Student: What chemical problem does this site on a DUF4259 domain-containing protein from Rubritalea pose for a nanobody?

The target is MAAWGTKTFEEDTANDWIQELIDSEDAREFLSESLSIDPGYIEADQAAIVLAASETLIALLDEPRIGVPGELVDWVGDNECDDVSDLPEVALPALAKVLGKESELREIWSDSEDFDGWLENIESMREVITQMAQL

The starting nanobody is QWQLVESGGGLVQAGGSLRLSCTASGFTVSDADNGWYRQTAGNEREWVAFILPEGLAVYADSVKGRFTISRDNAKNTVYLQMNSLKPEDTAVYYCAAIQPGRDGEWHWGQGTPVTVSS

Backbone model:
């Protein structure tokens, strides 16, 4: 995995995921599957996908956060996606897994001097997702 | 050190109710994500419900409307009220906690078995 910052789309897996979303025939199902995680240890690519899907929920249900690529912003603006208002509730347990020690992505970042930046990105995302789930 | 102790499991008829308790020591439940997971024989643990520090409760689709997670901060305890129980709810139920941020450690209880008979 190649990364150039701590933001969700500052690494290759999340950017490749955007094209897969755009090419999907059922965006809601693709988002739902992206947030579906194995109960055990979560690998870094799956964790990155959870983060990308969570950012996309924020963009669809509220507004795109800073750092969301223009291609995804354009897709969100043009998209007639089925209702995803229930998916924030699915995202919250998935985000907890990404943040926990059974997460390869966390392990990678915890050895870095940028760990606090990585945590802040996800914690701020979780705050927005939590507010959306309360609606 | 963090400890979680479940209680309240048992045998119940379909349509019945059961209340699980999870008492924490070593941390304050309102500072953590607290949840319930369940596991049937031969399967991985499955998420059931979370309650966040802010008080938001979220549920898996299979239990929405039937289960309620809550907490009593004075007793440092998290509850799972299970109503309208079905045979497919039969599992060992585990409470779990994780503090957000730099800790990252998952803490699990020992599990409490629940059997729902038809």
């Amino acid at each position: 995995m190649a990364a150039w910052g701590t933001k969700t789309f500052e690494e290759d897996t999340a950017n490749d995921w955007i094209q897969e979303l755009i090419d999907s025939e059922d965006a809601r199902e693709f988002l739902s599957e992206s947030l579906s995680i194995d109960p055990g240890y979560i690998e870094a690519d799956q964790a990155a996908i959870v983060l990308a899907a969570s950012e996309t929920l924020i963009a669809l249900l509220d507004e795109p956060r800073i750092g969301v690529p223009g291609e995804l912003v354009d897709w969100v603006g043009d998209n007639e996606c089925d209702d995803v208002s229930d998916l924030p509730e699915v995202a919250l347990p998935a985000l907890a897994k990404v943040l926990g020690k059974e997460s390869e992505l966390r392990e990678i970042w915890s050895d870095s001097e940028d760990f606090d930046g990585w945590l802040e990105n996800i914690e701020s995302m979780r705050e927005v997702i939590t507010q959306m789930a309360q609606l | 050190q963090w400890q979680l102790v479940e209680s309240g499991g048992g045998l119940v008829q379909a349509g019945g109710s059961l209340r699980l308790s999870c008492t924490a020591s070593g941390f304050t439940v309102s500072d953590a994500d607290n949840g319930w997971y369940r596991q049937t024989a031969g399967n991985e643990r499955e998420w059931v419900a979370f309650i966040l520090p802010e008080g938001l409760a979220v549920y898996a689709d299979s239990v929405k409307g039937r289960f309620t997670i809550s907490r009593d901060n004075a007793k440092n305890t998290v509850y799972l009220q299970m109503n309208s129980l079905k045979p497919e709810d039969t599992a060992v139920y585990y409470c779990a906690a994780i503090q957000p941020g730099r800790d990252g450690e998952w803490h699990w209880g020992q599990g409490t078995p629940v059997t729902v008979s038809s």

Tutor: The site is largely helical and mixes nonpolar side chains with charges of both signs, so a binder has to cover greasy surface without leaving buried charges unpaired. All structures and binding outcomes here are computed, and none has been measured. Numbering runs sequentially along each chain, not by an antibody scheme. Each candidate is compared with the reference, the best design so far.

Student: What does P100L do?

Tutor: It is predicted to strengthen binding, and becomes the reference. In CDR3, Pro100 only grazes target Glu123 and Arg126, whereas Leu100 rests against target Leu99 and Arg126. The added nonpolar contact probably outweighs a lost backbone hydrogen bond from binder Gly101 to target Glu123.

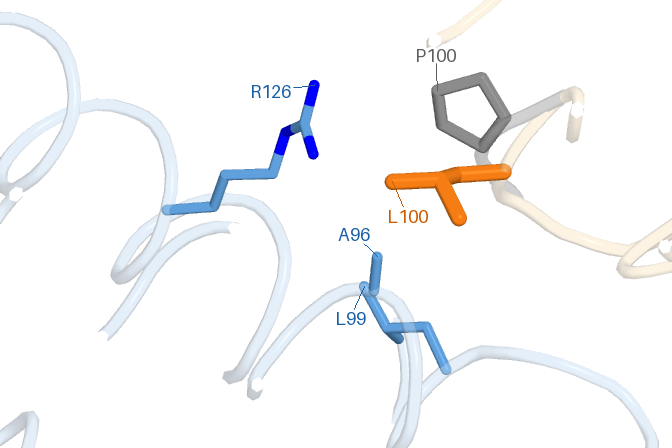
P100L, with the old side chain gray, the new one orange, and target Ala96, Leu99 and Arg126 blue. Here and below, any dashes link polar atoms that lie close in one sampled model; the text counts only contacts that most of the models share.

Student: What about L52Y+P53G+L100P?

Tutor: Predicted binding is far weaker. In the reference, CDR2's Leu52 lies against target Leu92 and Arg126, while binder Pro53 skims that arginine. This candidate changes both and gives up Leu100. It has no reliable pose, so its contacts are unknown.

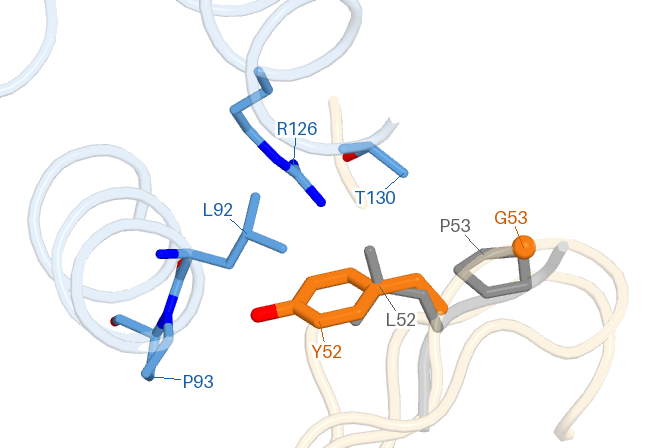
L52Y and P53G beside target Leu92, Pro93, Arg126 and Thr130.

Student: And L56V+V58I+E105Y?

Tutor: It ranks far lower. Binder Leu56 touches target Thr130 and Gln134, Val58 meets target Glu89, and Glu105 forms a salt bridge with target Lys101. Tyrosine cannot keep that charge pair, which may matter, but the candidate cannot be placed with confidence.

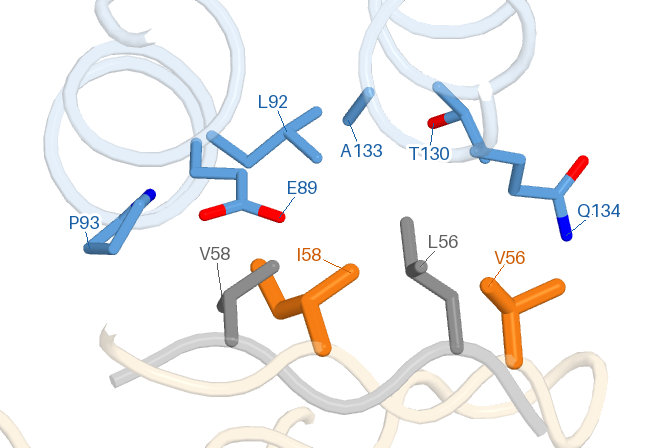
L56V and V58I near target Glu89, Leu92, Thr130 and Gln134.

Student: How does V29F+I98V+Q99F fare?

Tutor: Predicted binding is improved, and all three mutations carry forward. Binder positions 29 and 99 make no lasting target contact before or after, and position 98 only brushes target Ala96 either way. Elsewhere, Leu52 gains contact with target Thr130 and Leu100 with target Ala96, so the loops may settle differently.

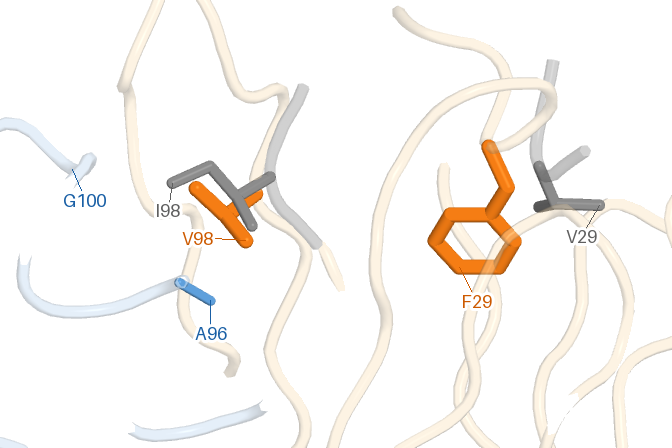
I98V and V29F, with target Ala96 and Gly100.

Student: What happens with F29V+V98F+L100P?

Tutor: It is predicted to bind far more weakly. Binder Phe98 reaches target Ala96, Leu99 and Gly100, but Pro100 loses leucine's packing against target Ala96, Leu99 and Arg126. Binder Trp106 also loses target Lys97, while position 29 stays out of contact. The effects cannot be separated here.

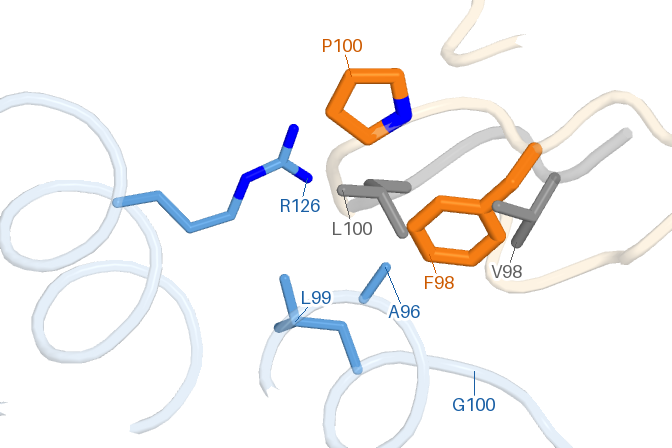
L100P and V98F beside target Ala96, Leu99, Gly100 and Arg126.

Student: And E54T+G101L+W106D?

Tutor: Predicted binding is greatly reduced. Binder Trp106 covers target Ala96, Lys97 and Glu102, whereas Asp106 pairs with target Lys101. Leu101 touches target Glu123 but lacks glycine's backbone hydrogen bond to target Arg106, and Thr54 just reaches target Thr130. A salt bridge may be a poor trade for a broad aromatic face, though that change is not isolated.

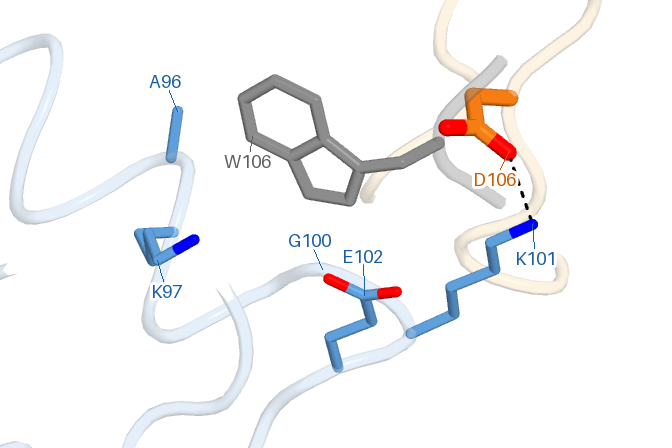
W106D among target Ala96, Lys97, Gly100, Lys101 and Glu102.

Student: What about F29V+A32M+P53V?

Tutor: It ranks higher and becomes the reference. Binder positions 29 and 32, in CDR1, still have no steady partner on the target, and Val53 skims target Arg126 as proline does. The gain may be indirect: binder Glu54 now forms a salt bridge with that arginine, and binder Asp103 adds a backbone hydrogen bond with target Lys101.

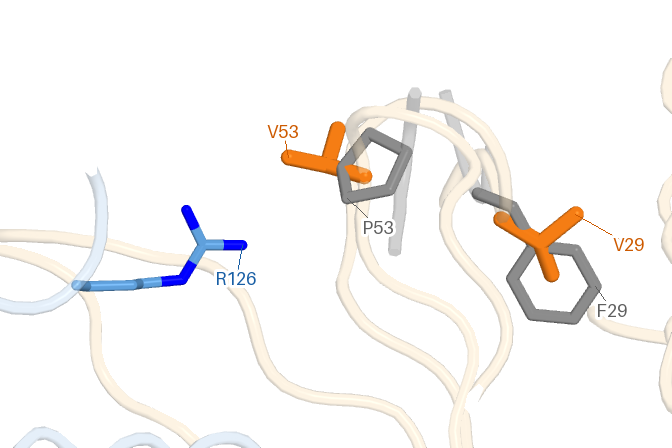
P53V and F29V, with target Arg126.

Student: How does L52R+G104T+E105D compare?

Tutor: Predicted binding is much weaker, and no dependable pose emerges. In the reference, Leu52 sits against target Leu92, Arg126 and Thr130, while Gly104 and Glu105 hold target Lys101 by its backbone and its charge. Arginine could repel target Arg126, threonine could strain the loop, and aspartate has less reach, but these are only possibilities.

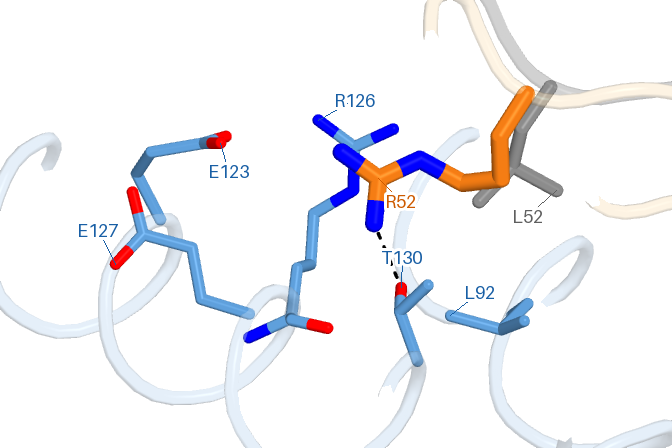
L52R near target Leu92, Glu123, Arg126 and Thr130.

Student: And L52I+V58I+G101P?

Tutor: This candidate ranks much lower. Ile52 keeps target Thr130 but loses Leu92 and Arg126. Ile58 keeps target Glu89 and adds Leu92, while Pro101 retains the backbone bond to target Arg106 and adds Leu99. Binder Arg102 also leaves target Phe115. The new contacts apparently do not repay the losses.

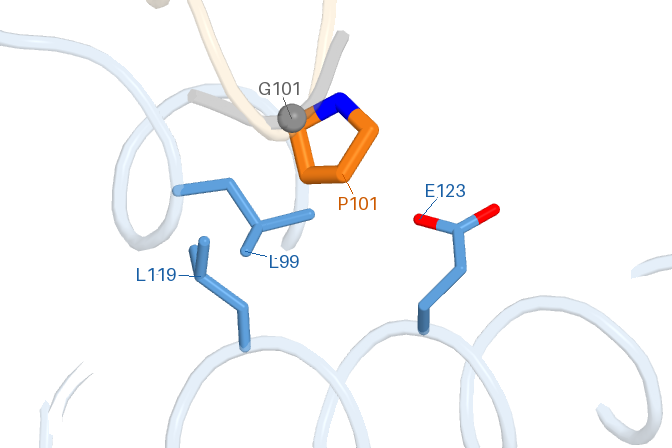
G101P beside target Leu99, Leu119 and Glu123.

Student: What does V98F do alone?

Tutor: It is predicted to weaken binding greatly. Val98 has no persistent target contact in this reference, while Phe98 presses on target Ala96, Leu99 and Gly100. However, binder Tyr37 loses target Pro39, and Asp103 loses its bond to target Lys101. The ring may wedge the partners out of their preferred fit.

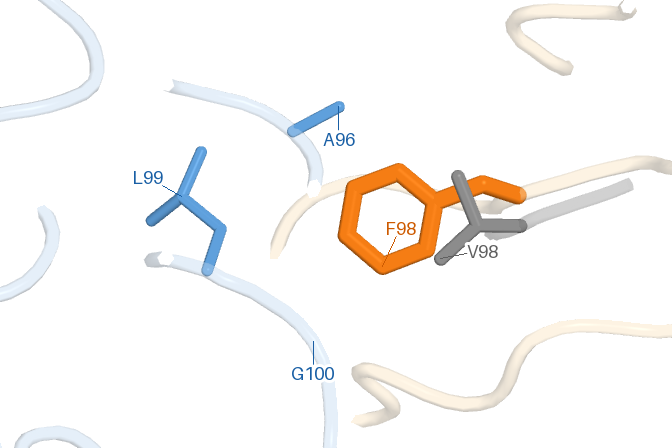
V98F with target Ala96, Leu99 and Gly100.

Student: What about V29F+M32A+F99R?

Tutor: Predicted binding is essentially unchanged, so the reference stays. None of these binder positions steadily touches the target with either side chain, which may explain the tolerance.

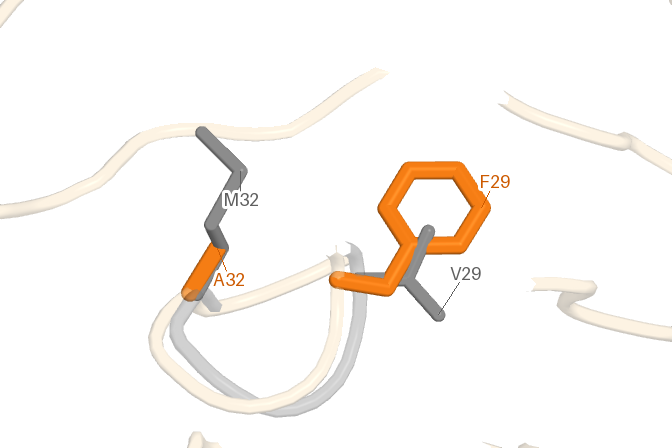
V29F and M32A, with no target residue near enough to draw.

Student: And L52H?

Tutor: It is predicted to bind much more weakly. His52 hydrogen-bonds to target Arg126 and Thr130 and still rests on the threonine, but lacks leucine's packing against target Leu92 and Arg126. Binder Glu54 also loses its salt bridge. Hydrogen bonds must repay the cost of shedding water, and here they seem not to replace the nonpolar fit.

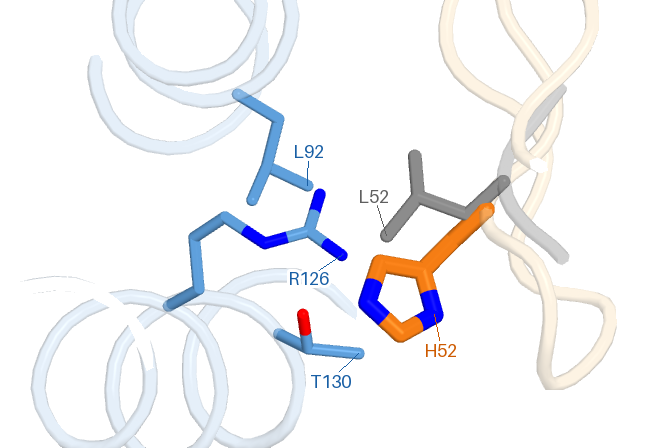
L52H beside target Leu92, Arg126 and Thr130.

Student: How does L52G fare?

Tutor: Predicted binding is sharply reduced. Glycine has no side chain to meet target Leu92, Arg126 or Thr130, and binder Glu54 trades its salt bridge for contact with that threonine. Together with the histidine result, this suggests that leucine both fills the spot and helps position its neighbors.

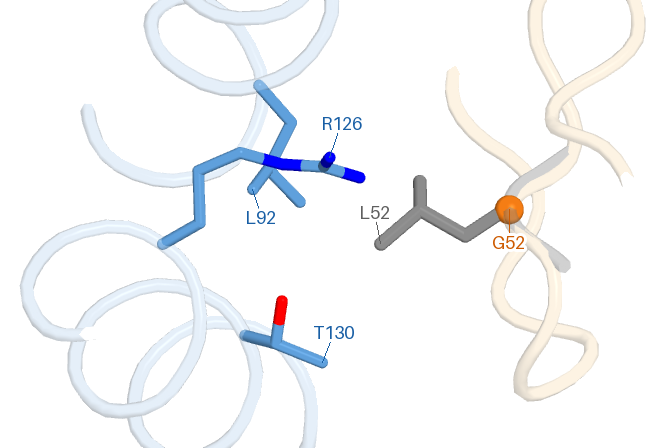
L52G beside target Leu92, Arg126 and Thr130.

Student: What happens with F50W+V58R+G101Q?

Tutor: It ranks far below the reference. There, binder Phe50 lies on target Pro93 and Ala96, Val58 meets target Glu89, and Gly101 makes its backbone bond to target Arg106. Every replacement is larger, so crowding is plausible, but without a trustworthy pose the contacts cannot settle it.

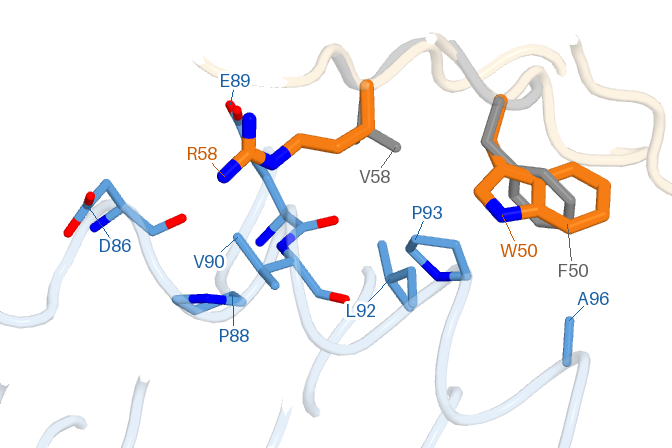
V58R and F50W, laid onto the earlier design's pose, near target Glu89, Leu92, Pro93 and Ala96.

Student: And D33W+G104E+E105Y?

Tutor: Predicted binding is far weaker, and the pose is uncertain. The mutations remove the charges that pair binder Asp33 with target Arg126 and binder Glu105 with target Lys101. They also replace Gly104, whose backbone bonds to that lysine's backbone. Any of these could contribute.

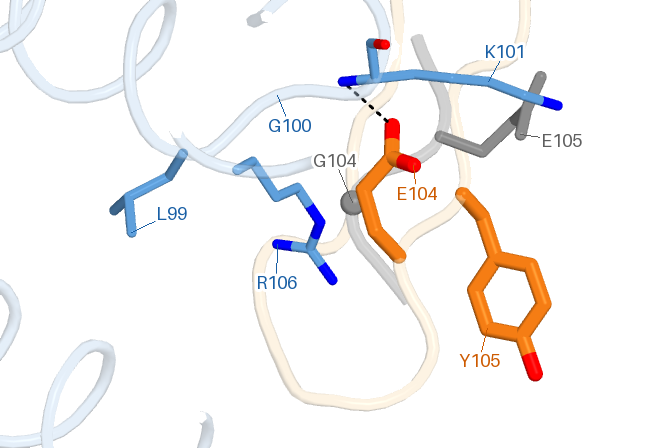
G104E and E105Y near target Leu99, Gly100, Lys101 and Arg106.

Student: Which design ranks highest overall?

Tutor: The one carrying A32M+P53V+I98V+Q99F+P100L, with position 29 back at valine. It is predicted to bind far more tightly than the start.

Its sequence is QWQLVESGGGLVQAGGSLRLSCTASGFTVSDMDNGWYRQTAGNEREWVAFILVEGLAVYADSVKGRFTISRDNAKNTVYLQMNSLKPEDTAVYYCAAVFLGRDGEWHWGQGTPVTVSS

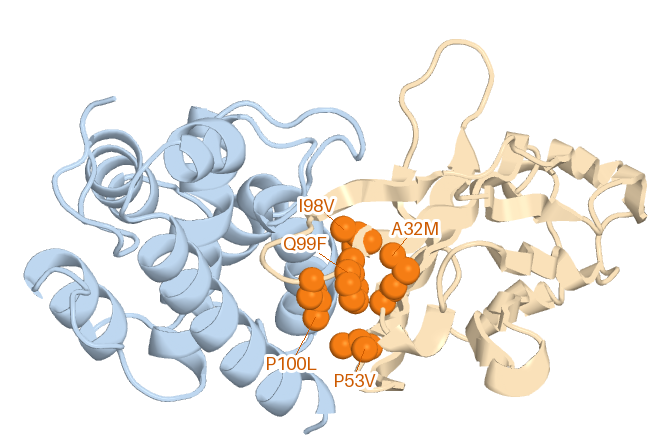
The whole final complex, with the target pale blue, the binder pale orange and side chains that differ from the start as orange spheres.

Student: So what does this target want from a binder?

Tutor: The predictions favor leucine at binder positions 52 and 100, both against target Arg126, whose side chain offers nonpolar surface as well as charge. Single mutations support both choices. They also favor keeping position 98 modest in size, like valine.

The rest is less certain, coming from grouped mutations or modelled contacts. The favored design lays aromatic Phe50 and Trp106 along the target helix bearing Pro93, Ala96 and Lys97, with framework Trp47 alongside. It pairs acidic Asp33 and Glu54 with target Arg126, Glu105 with target Lys101, Arg102 with target Asp116, and Lys64 with target Glu89. It keeps glycines at binder positions 101 and 104, where the backbone makes hydrogen bonds.

The predictions argue against histidine or glycine at binder position 52, proline at 100 and phenylalanine at 98. Above all, they favor side chains that fit without costing the packing and charge pairs around them.